A minibinder against an SGNH hydrolase-type esterase domain

The starting design was a 68-residue minibinder that laid its N-terminal loop and two helices against an SGNH hydrolase-type esterase domain-containing protein from Synechococcales.

Target sequence: MSPAAPLIALGDSITAAGPWSEAFPGRSVLNAGISGNTTVDLLGRLDLLPGLGGATVVLMAGINDLLQGEAPAPVADRILRIRRELLARGAARVVVVATLPCEAARWGPRCLAPVHDLNRRLRGAVPGADFLDLTNLLADGAGLRRSMGLDGLHLGPQAYSLWFKRLEAML

Starting design: SEFTDEEYAEYKIMRLRNLLKHGYISPIDIRIAKQLIKELNDLGYEVDIKRKDKDGNFYKGEAEVRKK

A model of the two together, with the target as the first chain:
């Protein structure tokens, strides 16, 4: 069996705040999360990533785009373009994580239907082996469950534990 | 296949500087910044933040980063 591939976590504040190195101590891990990033921001900074050769990239994005009022279709297209660009640049694998709904009571209705629309599009386009959907685990009909979040959008430690357990099973 | 210390540090510096460009730094962003500083220190870098609020928390400011 080959050595474990490097892991790159690419995304916004939800990625940035995660305890990635603690969760994957047997891998070389780069946390490439930046608070507030939209998919436009992510696409614009792919050149700043170190060499991707052989890495698995874990990509979660889109909530900031949707909260700013962008429609789900162009956001989905941009996430898929980011995935294609990462593969073209040498990533061995790109796991797309479904965009988590936020709690609508705190963050507004864009947390719900637009997020589900985005994820339907991603699920239809990303091979199932590379698509990780935590929605039913972390959210309900009102969005991110209060037990899983700090403020209805950013994740608490239980949510990261569940995410990383599911991710580990795919690696 | 492994990232070098320099690659880790360069990316963490960029992340820290992006956090500090804005005039407001949320509580989650403060946690992220403190973790980045710790990680940079562990890689042998010194980090100075020029502007802090009265409680010692970061706000719109400048990070000076130097390798020891």
């Amino acid at each position: 069996m080959s050595p474990a591939a490097p892991l790159i976590a690419l995304g916004d504040s939800i990625t940035a705040a995660g305890p990635w190195s603690e969760a994957f101590p047997g891998r070389s891990v780069l946390n490439a999360g930046i608070s507030g990033n939209t998919t436009v921001d992510l696409l614009g900074r792919l050149d700043l990533l170190p060499g991707l050769g052989g890495a698995t990239v874990v990509l979660m994005a889109g909530i900031n785009d949707l909260l700013q009022g962008e429609a789900p279709a162009p956001v989905a297209d941009r996430i898929l373009r980011i995935r294609r660009e990462l593969l073209a640049r040498g990533a061995a694998r790109v796991v797309v994580v479904a965009t988590l709904p936020c709690e609508a009571a705190r963050w507004g209705p864009r947390c719900l239907a637009p997020v589900h629309d985005l994820n339907r599009r991603l699920r239809g386009a990303v091979p199932g082996a590379d698509f990780l959907d935590l929605t039913n685990l972390l959210a309900d009909g009102a969005g991110l469950r209060r037990s899983m979040g700090l403020d209805g959008l950013h994740l608490g430690p239980q949510a990261y534990s569940l995410w990383f357990k599911r991710l580990e099973a795919m690696l | 296949s492994e990232f070098t210390d320099e690659e880790y540090a360069e990316y963490k510096i960029m992340r820290l500087r992006n956090l500090l460009k804005h005039g407001y730094i949320s509580p989650i962003d403060i946690r992220i910044a403190k973790q980045l500083i710790k990680e940079l220190n562990d890689l042998g870098y010194e980090v100075d933040i020029k502007r802090k609020d009265k409680d010692g928390n970061f706000y719109k400011g400048e990070a000076e980063v130097r390798k020891k």

All structures and outcomes here were computed, by comparing predicted interfaces, and none was measured.

In the binder's loop, Phe3 rested on a largely hydrophobic patch formed by target Pro6, Ile8, Ser28, Val29, Leu30 and Pro50. Along helix 1, Tyr8 hydrogen-bonded to target Ser28 and the Val29 backbone, while Tyr11 lay against target Leu30, Ala32, Leu48 and Leu49 and hydrogen-bonded to Arg45. Binder Arg15 made hydrogen bonds to the target backbone at Ala16, Asn31 and Gly33. Helix 2 reached target Ala16, Ala17, Ser35 and His154. This design was the first reference.

The first variant, Glu2→His/Tyr8→Pro/Tyr11→Ile, ranked far worse. It could not be placed reliably on the target. Both tyrosine hydroxyls were gone and proline may have disrupted helix 1, but the effects of the mutations could not be separated.

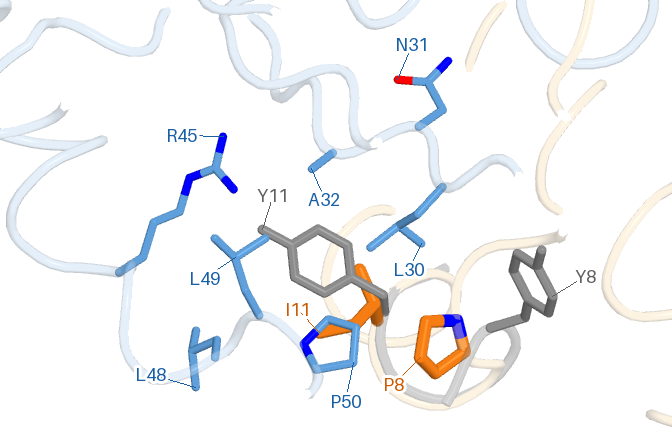
Tyr11→Ile and Tyr8→Pro laid onto the reference pose near target Leu30, Arg45 and Leu48, with old side chains gray, new ones orange and target residues blue. These views use one predicted model apiece and draw its polar contacts as dashes; the text goes by what most predictions agree on, which may be fewer bonds.

With Glu2→Lys/Tyr11→Phe/Asp29→Glu, predicted binding was essentially unchanged, and the reference stayed. Phe11 still touched target Ala32 and Leu49 but could not hydrogen-bond to Arg45, while Lys2 and Glu29 only grazed target Ser28 and Ser35, respectively. Hydrogen bonds to target Ser28 were lost, perhaps offset by a new bond from binder Asn18 to the target's Ser35 backbone.

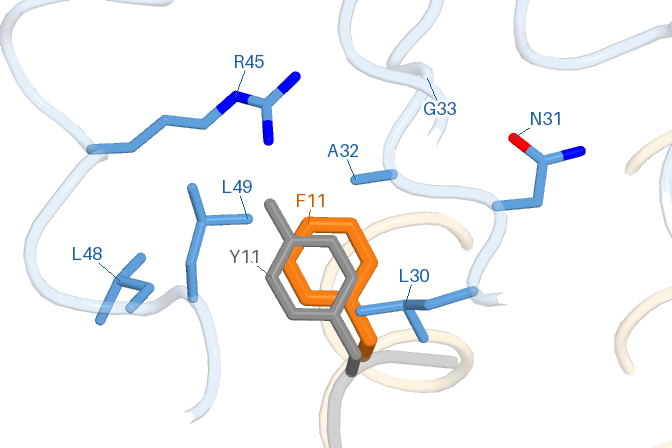
Tyr11→Phe beside target Ala32, Arg45 and Leu49.

Phe3→Tyr/Arg15→Trp/Ile28→Thr sharply reduced predicted binding. No dependable pose emerged. Replacing the arginine that bonded to the target backbone with a bulky indole was a plausible cause, though either accompanying mutation could have contributed.

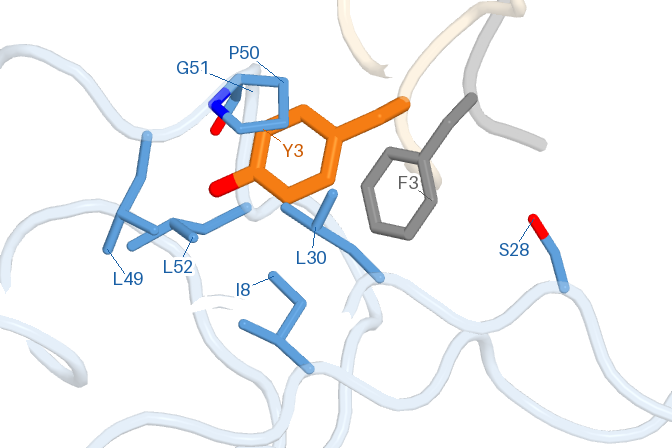
Phe3→Tyr laid onto the reference pose among target Ile8, Leu30 and Pro50.

Tyr11→Val ranked better and became the reference. Valine kept the packing against target Leu30 and Ala32 while giving up Arg45, Leu48 and Leu49, and binder Arg15 gained contact with target Ala32. Binder Phe3 and Tyr8 lost their hydrogen bonds to target Ser28. The contacts alone did not explain the gain, but a smaller side chain may have let helix 1 settle more comfortably.

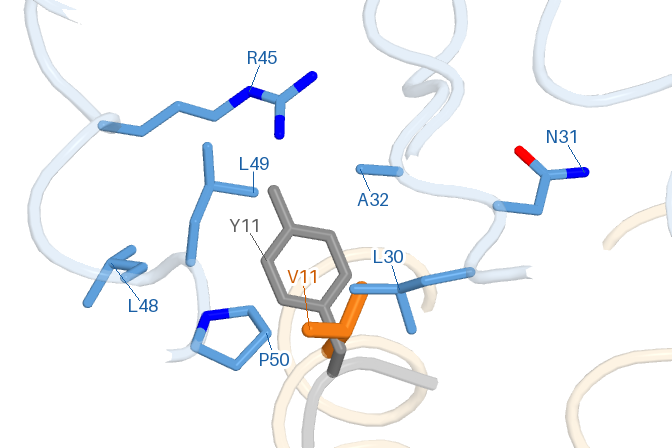
Tyr11→Val with target Leu30, Ala32, Arg45 and Leu48.

The Phe3→Tyr/Asp29→Val variant was expected to be a much weaker binder. Its placement was uncertain. Valine could not preserve the side-chain hydrogen bond from Asp29 to target Ser35, and a hydroxyl may have suited the hydrophobic patch around binder position 3 poorly. Tyr3 had now appeared in two heavy losses, although never alone.

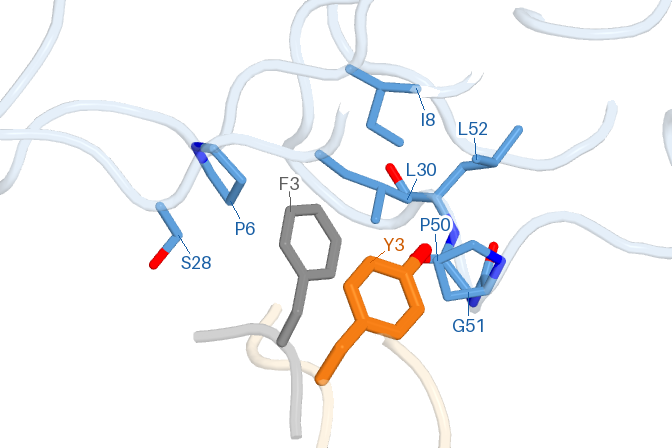
Phe3→Tyr superimposed on the reference pose near target Pro6, Ile8 and Pro50.

For Phe3→Val/Val11→Ala/Met14→Phe, predicted affinity decreased steeply. Again there was no trustworthy pose. Shrinking positions 3 and 11 probably removed packing around target Leu30, while a rigid ring may have fitted poorly where methionine had met target Ile34 and Leu48.

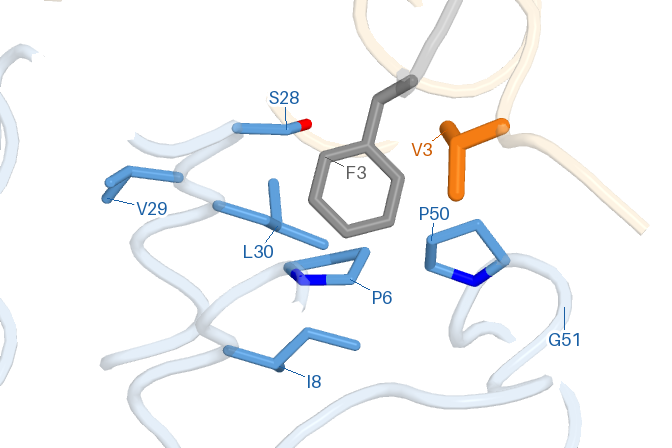
Phe3→Val with target Pro6, Ile8, Leu30 and Pro50.

Asn18→Thr/Gln35→Arg improved predicted binding, and both mutations were carried forward. Thr18 lay against target Ile34, as asparagine had. In helix 2, Gln35 had made no lasting contact, whereas the longer, positively charged arginine formed a salt bridge with target Glu22. That bridge was an attractive explanation, but the threonine could also have helped.

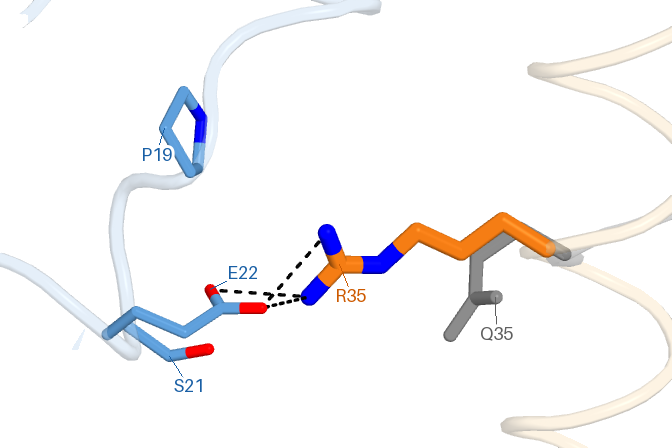
Gln35→Arg near target Pro19, Ser21 and Glu22.

Met14→Leu/Arg15→Gln/Arg35→Glu ranked worse than this new reference. Leu14 preserved the contacts with target Ile34 and Leu48. Gln15 still bonded to the target backbone at Asn31 and Gly33 but no longer at Ala16, and Glu35 lost the salt bridge, bringing a like charge toward target Glu22. A new hydrogen bond from binder Arg31 to the target's Ala17 backbone apparently did not compensate.

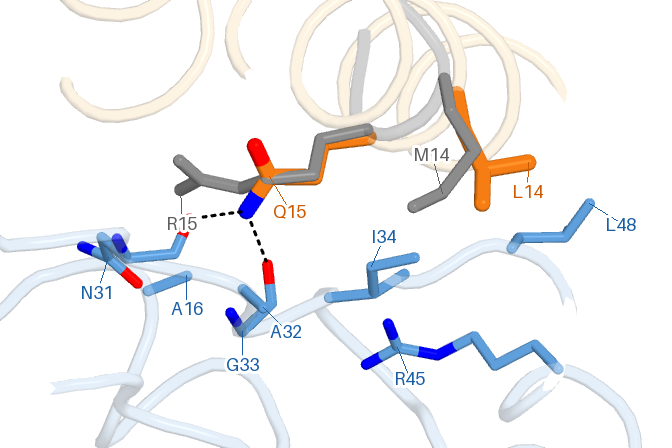
Arg15→Gln and Met14→Leu with target Ala16, Asn31, Gly33, Ile34 and Leu48.

Arg15→Met, on its own, greatly decreased predicted affinity. Methionine lay along target Asn31 through Ile34, but its side chain had no donor for hydrogen bonds to the backbone. The binder's Glu2 contact with target Ser28 and its Arg35 salt bridge also disappeared. Packing alone seemed insufficient at this stretch of exposed backbone.

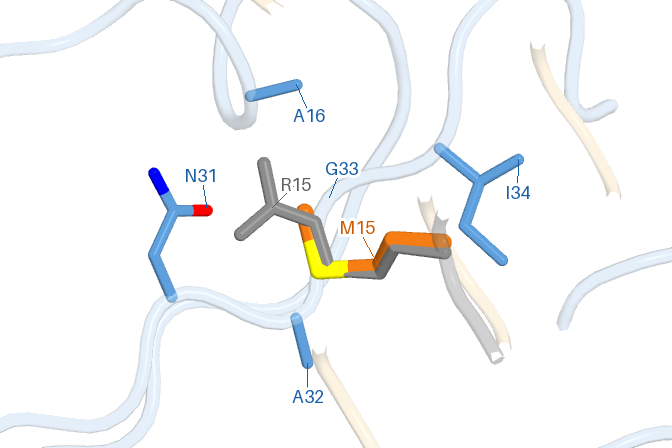
Arg15→Met beside target Ala16, Asn31, Gly33 and Ile34.

Tyr24→Gln ranked about the same and was not kept. Neither side chain at this loop position engaged the target consistently, and losing the contact between binder Glu2 and target Ser28 had little apparent effect.

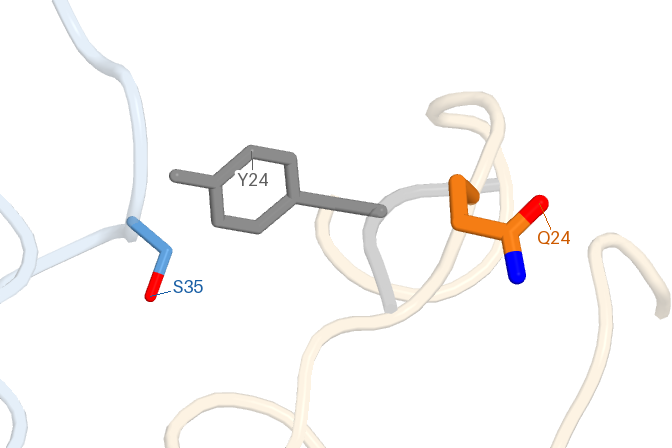
Tyr24→Gln with target Ser35.

After Val11→Trp, predicted binding was greatly reduced. The indole retained target Leu30 and Ala32, added Arg45, Leu48, Leu49 and Pro50, and even hydrogen-bonded to the Leu48 backbone. However, binder Met14 lost target Leu48, and binder Arg15 lost target Ala32. The large ring may have gained its contacts at the expense of its neighbours' fit, consistent with valine having outranked tyrosine.

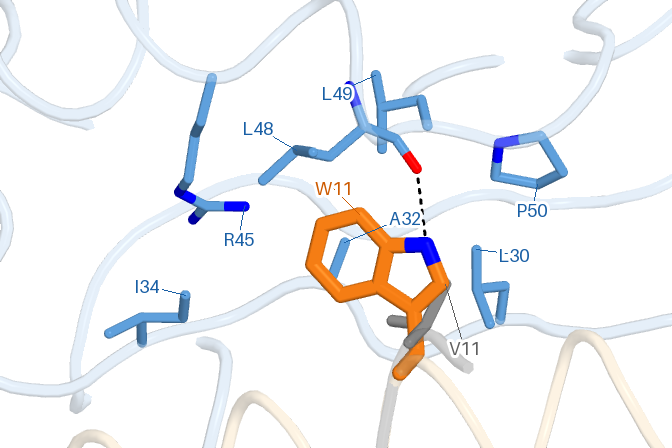
Val11→Trp among target Leu30, Ala32, Leu48 and Pro50.

Glu2→Val/Phe3→Trp/Met14→Leu was expected to be a stronger binder and became the reference. Where glutamate had simply leaned on target Ser28, Val2 made a backbone hydrogen bond to it and touched target Pro6. Trp3 covered the same patch as phenylalanine, also met target Val29, and hydrogen-bonded to the Gly51 backbone, something a phenyl ring cannot do. Leu14 retained methionine's partners, and binder Arg15 added packing against target Gly33. The contacts pointed to a better anchored N-terminal loop, although no mutation was isolated.

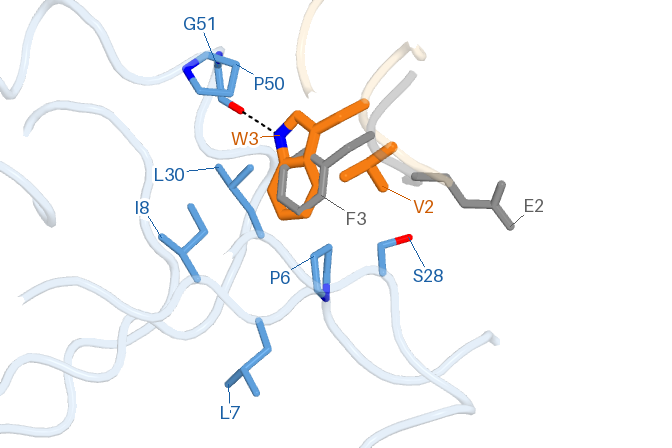
Phe3→Trp and Glu2→Val with target Pro6, Ser28, Pro50 and Gly51.

Ser26→Asn/Ile28→Val left predicted affinity about level, so the reference stood. Asn26 brushed target His154, where serine had made no regular contact, and Val28 rested against that histidine just as isoleucine had.

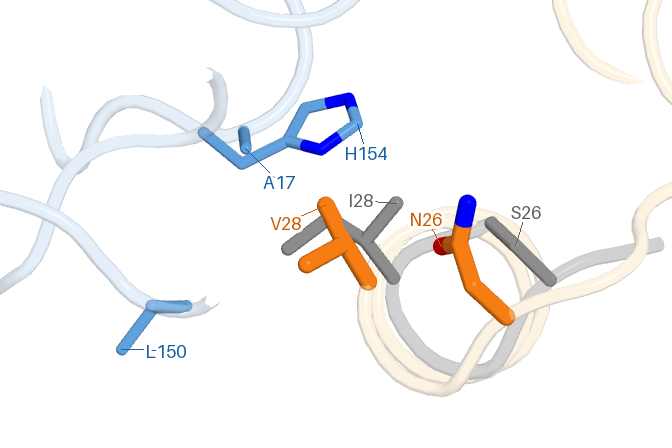
Ile28→Val and Ser26→Asn near target Ala17, Leu150 and His154.

Arg15→Gln/His22→Lys ranked alongside the reference and was not adopted. Glutamine again lost the bond to target Ala16, along with some packing, but kept the backbone bonds to Asn31 and Gly33. Unlike histidine, Lys22 engaged target Ser35 and hydrogen-bonded to it, and binder Leu19 also came into contact with that serine. Glutamine thus seemed able to do much of arginine's job, though the new contacts may have masked a cost.

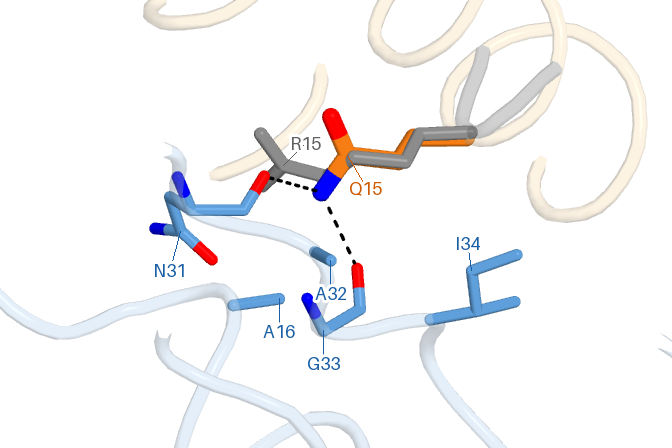
Arg15→Gln beside target Ala16, Asn31 and Gly33.

With Ile28→Val alone, predicted binding was effectively unchanged, and isoleucine stayed. Contact with target His154 persisted, suggesting that the extra carbon of isoleucine contributed little.

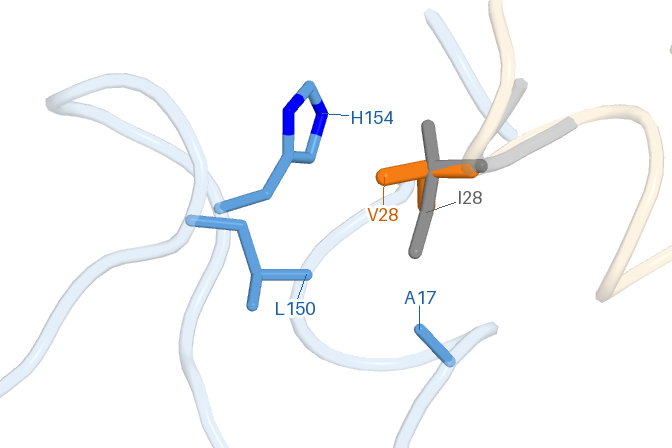
Ile28→Val with target Ala17, Leu150 and His154.

His22→Lys by itself made no appreciable difference to the ranking and was not retained. Lysine touched target Ser35, this time without the hydrogen bond. Its neutrality here suggested that glutamine at binder position 15 had been reasonably well tolerated in the earlier pair.

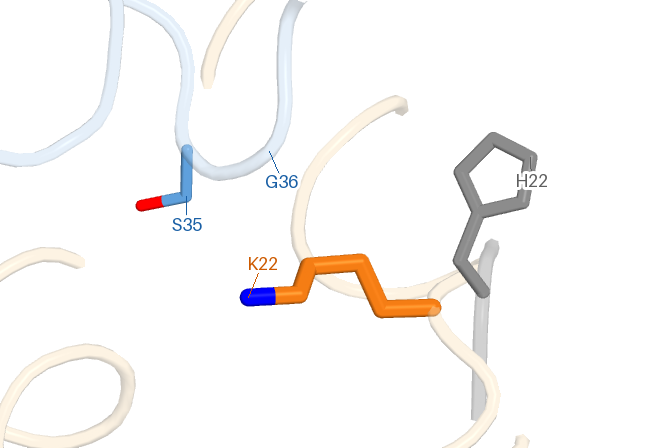
His22→Lys near target Ser35 and Gly36.

The best design overall carried Glu2→Val/Phe3→Trp/Tyr11→Val/Met14→Leu/Asn18→Thr/Gln35→Arg. It ranked far better than the start, and its interface was predicted with confidence.

Final design: SVWTDEEYAEVKILRLRTLLKHGYISPIDIRIAKRLIKELNDLGYEVDIKRKDKDGNFYKGEAEVRKK

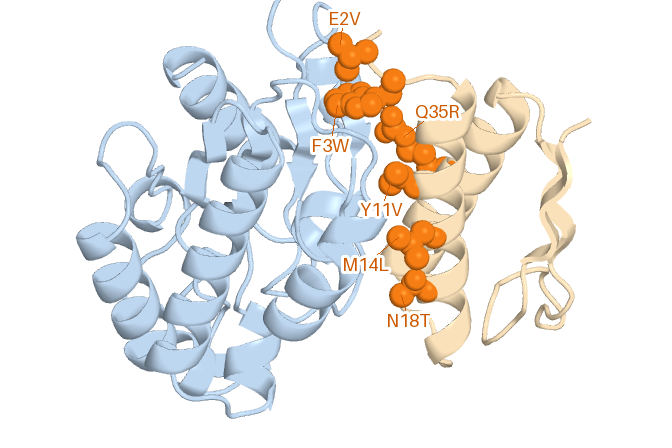
The whole final complex, with the target pale blue, the binder pale orange and side chains that differ from the start shown as orange spheres.

Taken together, the predictions favored a large aromatic at binder position 3 for the patch around target Pro6, Ile8, Leu30 and Pro50, with tryptophan next to Val2 in the best combination. On helix 1 they favored a compact hydrophobic residue at 11 against target Leu30 and Ala32, and a hydrogen-bond donor at 15 for the target backbone, arginine reaching more of it than glutamine. The best design also kept Tyr8 bonded to the target's Val29 backbone, placed Leu14 and Thr18 against target Ile34, and offered a positive charge at 35 to target Glu22. Binder positions 22, 24, 26 and 28 tolerated some change without benefit. The clearest things to avoid were a bulky tryptophan at 11 and a nonpolar side chain at 15. Proline at 8, tyrosine or valine at 3 and an acid at 35 were also suspect, though each was seen only alongside other mutations.